Side-chain swaps in a minibinder against an Acidianus RNA methyltransferase

The starting design was an 85-residue minibinder that laid its first and third helices against a largely helical patch of an RNA methyltransferase from Acidianus. All structures were modeled, so every effect on binding is a prediction and none was measured.

Target sequence: MESKGKQPRLIVTTYTGKDKKCIPEILNRLFISDPYAEAFEIKKNVILVYSTLSSIEAYGLLRSAPPSCAAKVFYIDLVVKIDELKTLFDSVTKILLNKKIDRFYVECINRGSNVDCREIEIGIGIAMKNFAVVDFSSYNIVFINIINDYAYVSVMNKGQEKFRSTPSDKI

Starting binder: MDRSKEDFKNAYKFFEALAKLVEELEKNEGMSKEEVKEKIEKFLEELEKLSDDELVKVKFKGDSVVVPAKDARIVVKFFLLLYSD

Co-folded model of the target and the binder:
């Protein structure tokens, strides 16, 4: 269940050198519904967005008029401090079970931490072994952005993290 | 299938092989939970002597699974975490 207060809602990545330009563009979209939204460059080319909007609402505002500077967007389902990997595995398991996801894969993205993404990907796969199949062609992707001491979990559909879509069919 | 996807499948097979071995030890050989835990901990100690890319072959009743030692250590550590609780 998503918190109602001002919380981290999105991770937005930018093209190289465009993060300063990107923050005003992101905030101008969010100000439509949350005039107190904030966005910070938490790592080079990685922007963390805070808002009272839900993660899906904030995501929708950006999708409807994508910032020119932005490469990817992840709506945040969960933030977990990384000091015990079991807590992360249990929390992701709960989300996947609540969403009734039976087929998925994990894409762990380490953005400068000492955390081993292989351990996270294998661990979540094992934690879910009795409930779901890990399938790398799956439409359901569990994105885990590791930034500093935190894991930012985004359960998304393939392609939702990209502002540019590859045409699937051209007639 | 690319090699990294096959490596993940082998890690999952390794976990299942370990779970079957533990079931055999408990049900058919009557080992206590403490005795099984000690056995698994000793196995992890041996795995920690290997370099990450060194291949580990694990056999259980004719089945064999090959994984890199790094993946084997990850699987065994996670198994111990679950088994201890």
């Amino acid at each position: 269940m998503e918190s109602k207060g001002k919380q981290p809602r999105l991770i937005v990545t930018t093209y190289t050198g465009k993060d300063k330009k990107c923050i005003p563009e992101i905030l101008n979209r969010l100000f439509i519904s949350d005039p107190y939204a904030e966005a910070f460059e938490i790592k080079k080319n990685v922007i963390l967005v805070y808002s009272t909007l839900s993660s899906i609402e904030a995501y929708g505002l950006l999708r409807s008029a994508p910032p020119s500077c932005a490469a990817k967007v992840f709506y945040i389902d969960l933030v977990v401090k990384i000091d015990e990997l079991k807590t992360l595995f249990d929390s992701v398991t709960k989300i996947l079970l609540n969403k009734k996801i039976d087929r998925f894969y994990v894409e762990c993205i380490n953005r400068g931490s000492n955390v081993d993404c292989r351990e996270i990907e294998i661990g979540i796969g094992i934690a879910m072994k009795n409930f779901a199949v890990v399938d790398f062609s799956s439409y359901n992707i569990v994105f885990i952005n590791i930034i500093n001491d935190y894991a930012y979990v985004s359960v998304m559909n393939k392609g939702q993290e990209k502002f540019r879509s590859t045409p699937s069919d051209k007639i | 299938m690319d090699r990294s996807k096959e490596d993940f499948k082998n890690a999952y097979k390794f976990f299942e092989a370990l779970a079957k071995l533990v079931e055999e030890l408990e049900k058919n050989e009557g080992m206590s939970k403490e005795e099984v835990k000690e056995k698994i901990e000793k196995f992890l100690e041996e795995l920690e002597k290997l370099s990450d890319d060194e291949l580990v072959k694990v056999k259980f009743k004719g089945d064999s699974v090959v994984v890199p030692a790094k993946d084997a250590r990850i699987v065994v550590k996670f198994f111990l975490l679950l088994y201890s609780d």

From helix 1, the binder's F8, A11, Y12 and F15 covered a stretch of the target running from R118 through I122 and I126 to K129, while its K5 lay against the target's F136. From helix 3, K70 and D71 formed salt bridges with the target's D116 and R118, and I74, F78 and L81 continued across the target's I122 and I126 toward F89 and K86. Each variant was made from the parent, the best design at that point, and compared with it. All swaps are in the binder.

The interface after I74L and F78Q, both in helix 3, was predicted to be less stable. Leucine lost isoleucine's contact with the target's I122. Glutamine gained a hydrogen bond to the target's G123 backbone but put a polar amide against its F89 and I126, probably a poor trade for an aromatic ring.

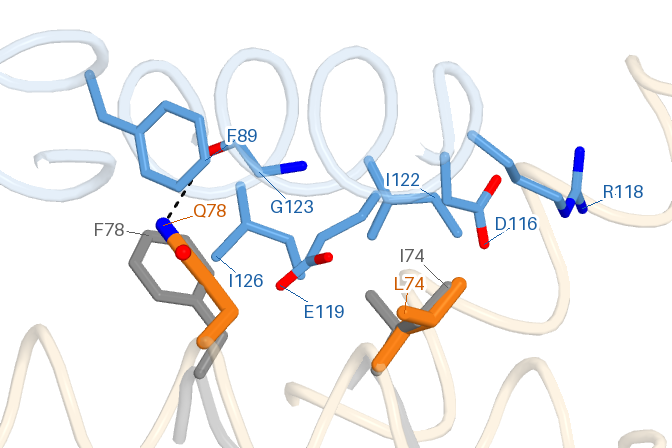
I74L and F78Q near the target's F89, I122, G123 and I126, with old side chains gray, new ones orange and target residues blue. Dashes in these pictures mark polar contacts in a single prediction; the text counts only contacts that most of the models share.

Introducing E16R and I74L lowered the predicted affinity. The binder's E16 had made no steady contact, whereas I74 had rested on the target's R118, E119 and I122. No reliable pose emerged, although the recurrence of I74L suggested that isoleucine's branching fitted better.

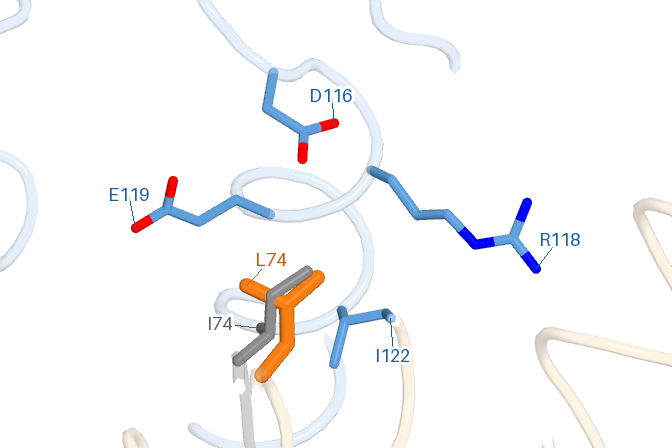
I74L beside the target's D116, R118, E119 and I122.

All told, the F15L and K70E variant was expected to bind far more weakly, and it could not be placed with confidence. It removed a ring from the target's I126 and K129 and reversed the charge that had paired with the target's D116. Either change could have been costly.

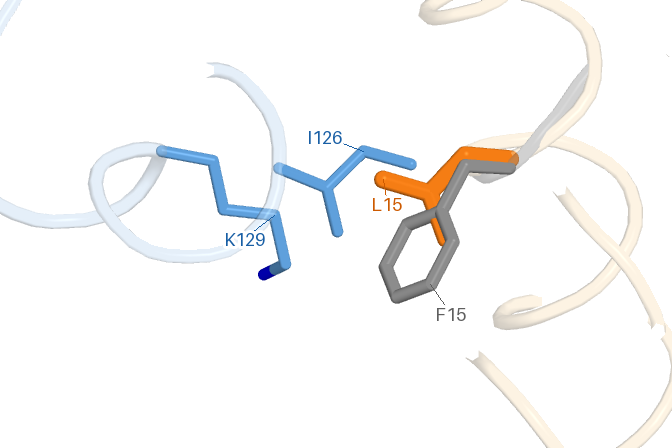
F15L overlaid on the parent's pose, with the target's I126 and K129.

Against the parent, the F8L, V75H and L81F variant ranked far lower for predicted binding. Its pose was uncertain. The swaps shrank the side chain on the target's R118, E121 and F136, brought a polar ring near its I122 and I126, and added bulk at its K86, so no single cause stood out.

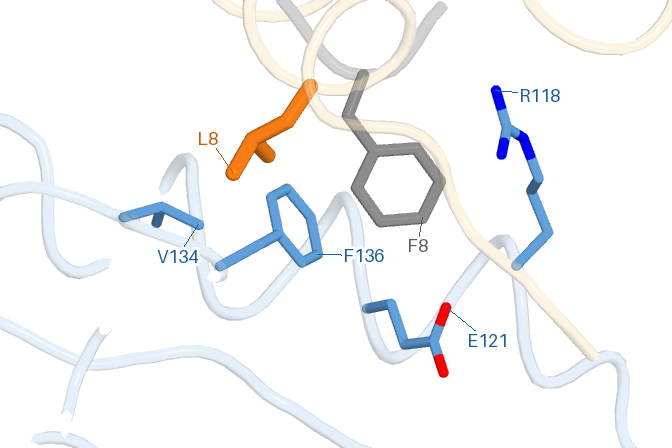
F8L overlaid on the parent's pose, with the target's R118, E121, V134 and F136.

With D7L and L81M, the modeled interface was less stable. Binder position 7 still only grazed the target's R118, and methionine still met its K86, but the binder's I74 slipped off R118. Removing an acid near that arginine may have mattered, though the contacts explained little.

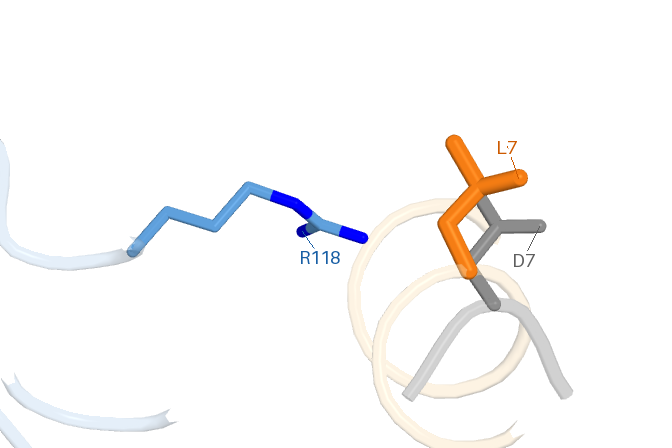
D7L beside the target's R118.

Introducing A11F and E16W sharply lowered the predicted affinity and left no dependable pose. The binder's small A11 had sat directly on the target's I122, probably with no room for a ring. The tryptophan, at a position without steady contacts, could not be judged separately.

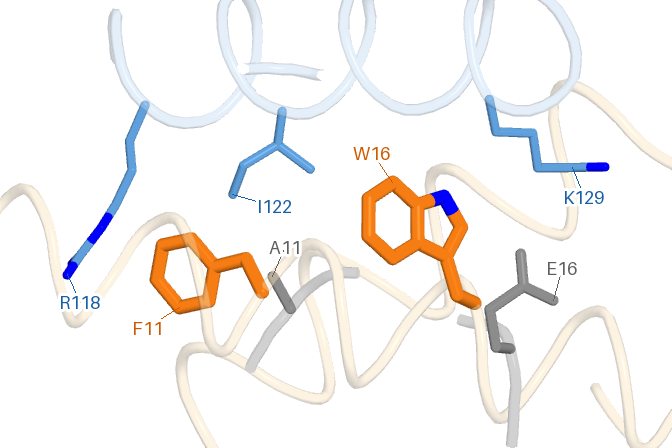
A11F and E16W with the target's R118, I122 and K129.

The R3L, K5N and D85N variant was expected to bind far more strongly. Where the binder's R3 had made no steady contact, leucine settled onto the target's E121, I122 and F136, plausibly burying nonpolar surface. N5 added a hydrogen bond to the target's F136 backbone, and N85 reached its K86. The pose shifted: the binder's F8 moved from the target's E121 and F136 toward G125 and I126, and its D7 formed a salt bridge with the target's R118. All three swaps entered the new parent.

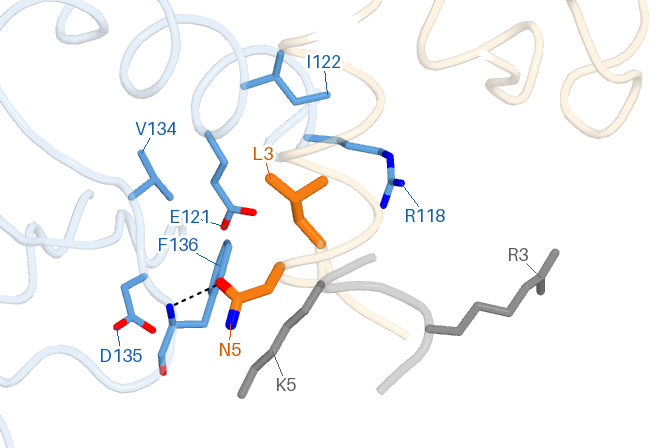
R3L and K5N with the target's R118, E121, I122 and F136.

Compared with that parent, the F15K and E16L variant ranked lower for predicted binding. Lysine kept contact with the target's I126 but not with its K129, perhaps through charge repulsion. L16 made no steady contact, and the binder's F8 left the target's I122.

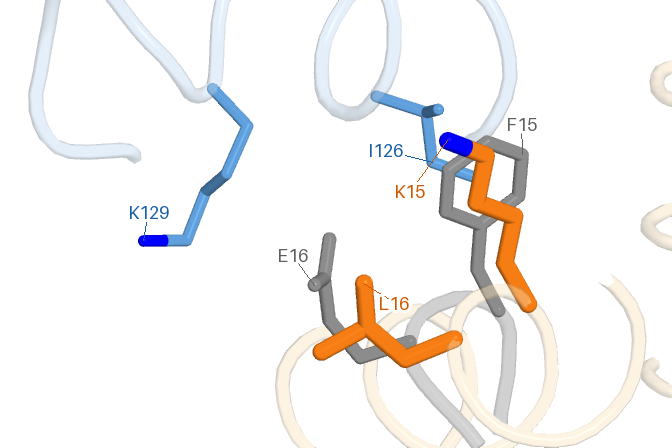
F15K and E16L with the target's I126 and K129.

The interface after F15V, I74H and F78W was predicted to be far less stable, and no pose was convincing. These swaps changed the size or polarity of side chains that had covered the target's I122 and I126, possibly leaving a gap in one place and crowding another.

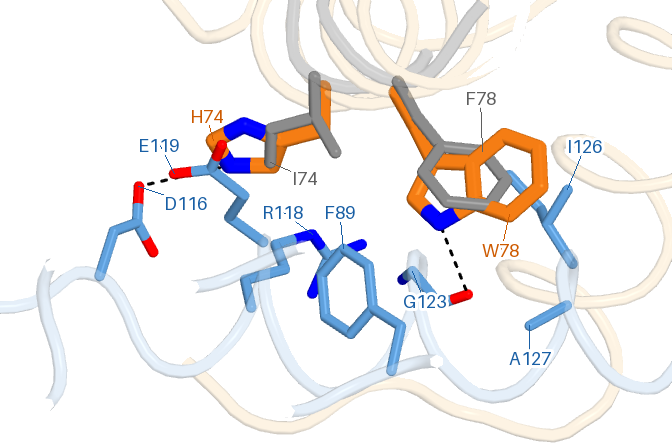
I74H and F78W with the target's F89, R118, E119, G123 and I126.

Introducing F15D and L81Y lowered the predicted affinity. Aspartate formed a salt bridge with the target's K129 and tyrosine stayed on its K86, but the binder's F8 lost the target's I126. The new charge pair may not have repaid the loss of nonpolar cover.

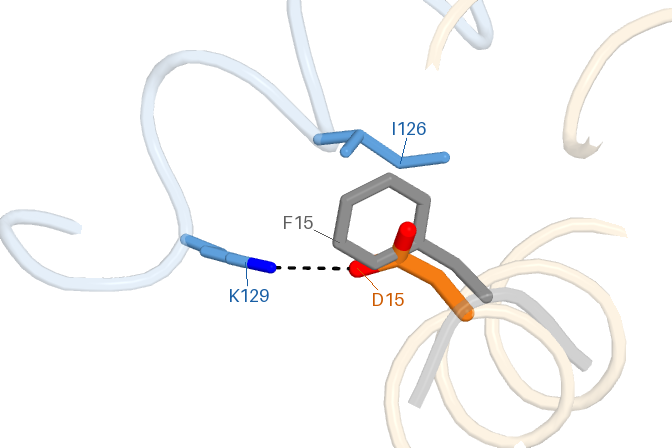
F15D with the target's I126 and K129.

Overall, the F8V and F15L variant was expected to bind far more weakly. The binder's F8 had spanned the target's I122, G125, I126 and V134, but valine reached only V134, and the binder's A11 also lost I122. Because L15 kept its predecessor's partners, the shortening at position 8 seemed the likelier cause.

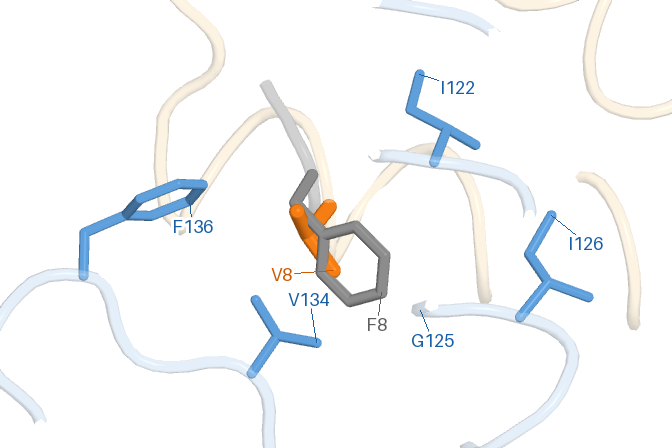
F8V with the target's I122, G125, I126, V134 and F136.

Set against the parent, the S4T and K70R variant ranked higher for predicted binding. In the parent's pose, the binder's K70 had lain against the target's like-charged R118 without bridging to its D116. Arginine restored that bridge, perhaps through its longer reach, while threonine, like serine, only brushed the target's F136. The binder's M1 also gained a backbone hydrogen bond to the target's R118. Both swaps were carried forward.

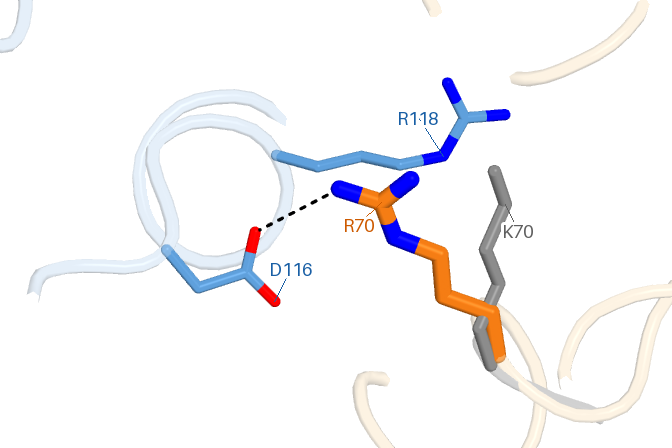
K70R with the target's D116 and R118.

After D7Y and I74H, the modeled interface was far less stable. The pose could not be settled. Tyrosine removed the acid that had paired with the target's R118, and histidine put a polar ring where isoleucine had fitted against the target's R118, E119 and I122.

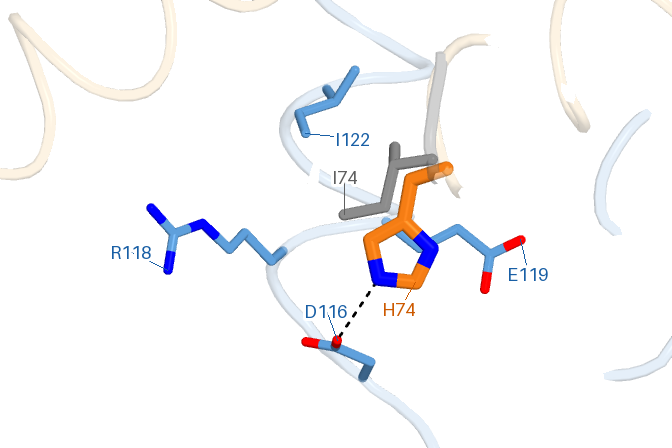
I74H with the target's D116, R118, E119 and I122.

Introducing L3A and L81M greatly reduced the predicted affinity. Alanine kept none of leucine's contacts with the target's R118, E121, I122 and F136, and methionine lost the target's F89. The binder's F8 returned to the target's E121 and F136, suggesting that L3 had helped hold the shifted pose.

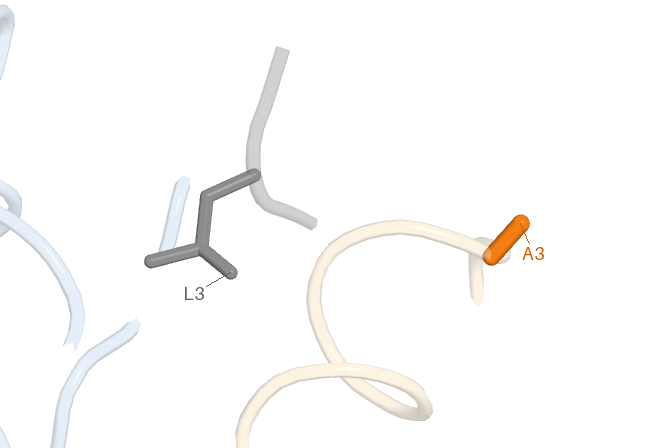
L3A, with the parent overlaid on the variant's pose and no target residue near enough to draw.

All told, the M1S and L82F variant was expected to bind more strongly. Serine exchanged methionine's backbone hydrogen bond to the target's R118 for backbone and side-chain bonds to its E121, and lay against its C117 and R118. In helix 3, phenylalanine reached the target's K86 and F89, which leucine had not steadily touched. Either end of the interface could have supplied the gain, and both swaps joined the parent.

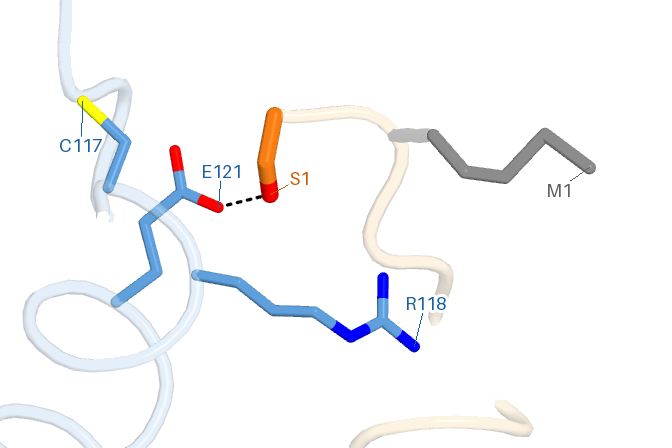
M1S with the target's C117, R118 and E121, the parent overlaid on the variant's pose.

Benchmarked against the updated parent, the L3F, F8L and F15Y variant ranked far lower for predicted binding. F3 lost the target's F136, L8 lost its G125 and I126, and the binder's S1 gave up its backbone bond to the target's E121. Y15 kept the same partners, so the trouble probably lay nearer the N-terminus.

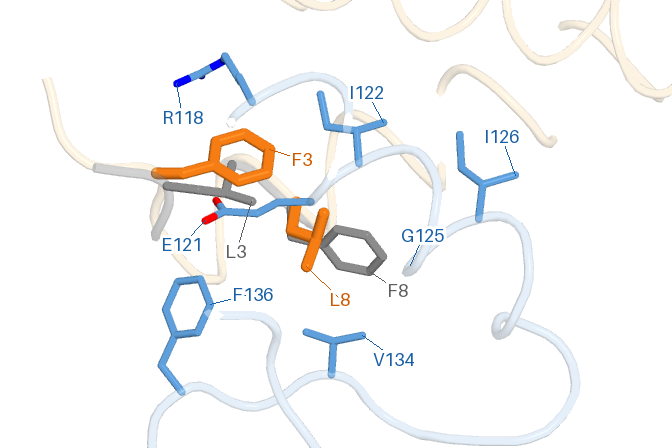
L3F and F8L with the target's R118, E121, I122, G125, I126 and F136.

The interface after L3A, A11K and F82E was predicted to be far less stable, with no trustworthy pose. The swaps truncated the leucine on the target's I122 and F136 and brought charges to its I122 and F89, all likely unwelcome on nonpolar surface.

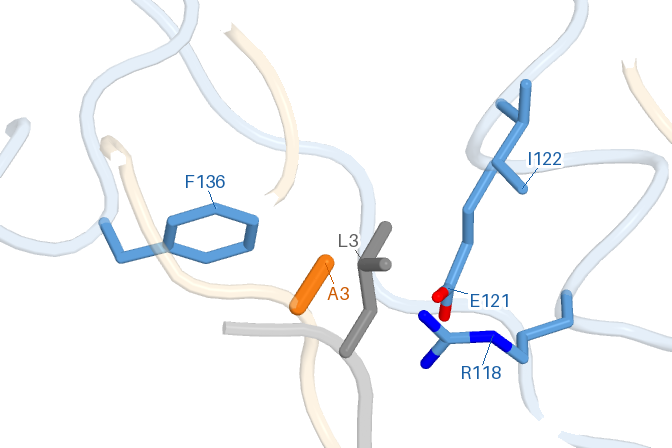
L3A with the target's R118, E121, I122 and F136.

Introducing E16S and S32T left the predicted affinity about the same. Neither binder position, one in helix 1 and the other in a loop, touched the target steadily before or after. The parent was retained.

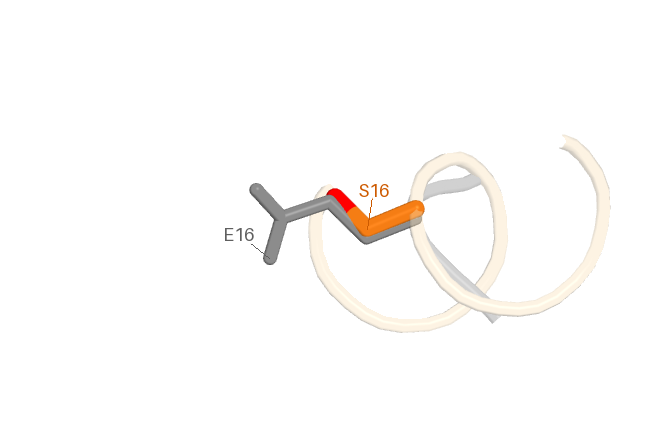
E16S, with no target residue near enough to draw.

The best design carried M1S, R3L, S4T, K5N, K70R, L82F and D85N. It had a confidently modeled interface and was predicted to bind far better than the starting design.

Final binder: SDLTNEDFKNAYKFFEALAKLVEELEKNEGMSKEEVKEKIEKFLEELEKLSDDELVKVKFKGDSVVVPARDARIVVKFFLLFYSN

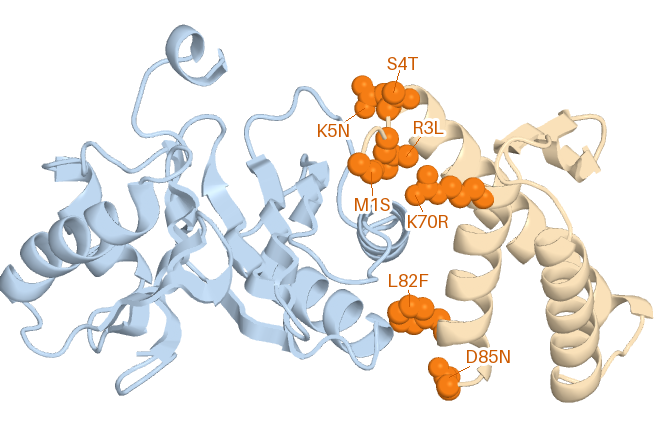
The final complex, with the target pale blue, the binder pale orange and side chains that differ from the start as orange spheres.

The predictions favored close nonpolar cover of the target's I122 and I126, extended toward its F136 on one side and F89 on the other. In the binder, that meant leucine at 3 and 81, phenylalanine at 8, 15, 78 and 82, a small alanine at 11 and isoleucine at 74. Around this core, they favored acids at binder positions 2, 7 and 71 for the target's R118, arginine at 70 for its D116, serine at 1 for its E121 and asparagine at 5 for its F136 backbone. Swaps were always combined, so these preferences remain inferences.

The models argued against shrinking the binder's L3 or F8, enlarging A11, replacing I74 or reversing the charge at 70. They also disfavored polar replacements for F15 or F78, even ones that added a salt bridge or hydrogen bond.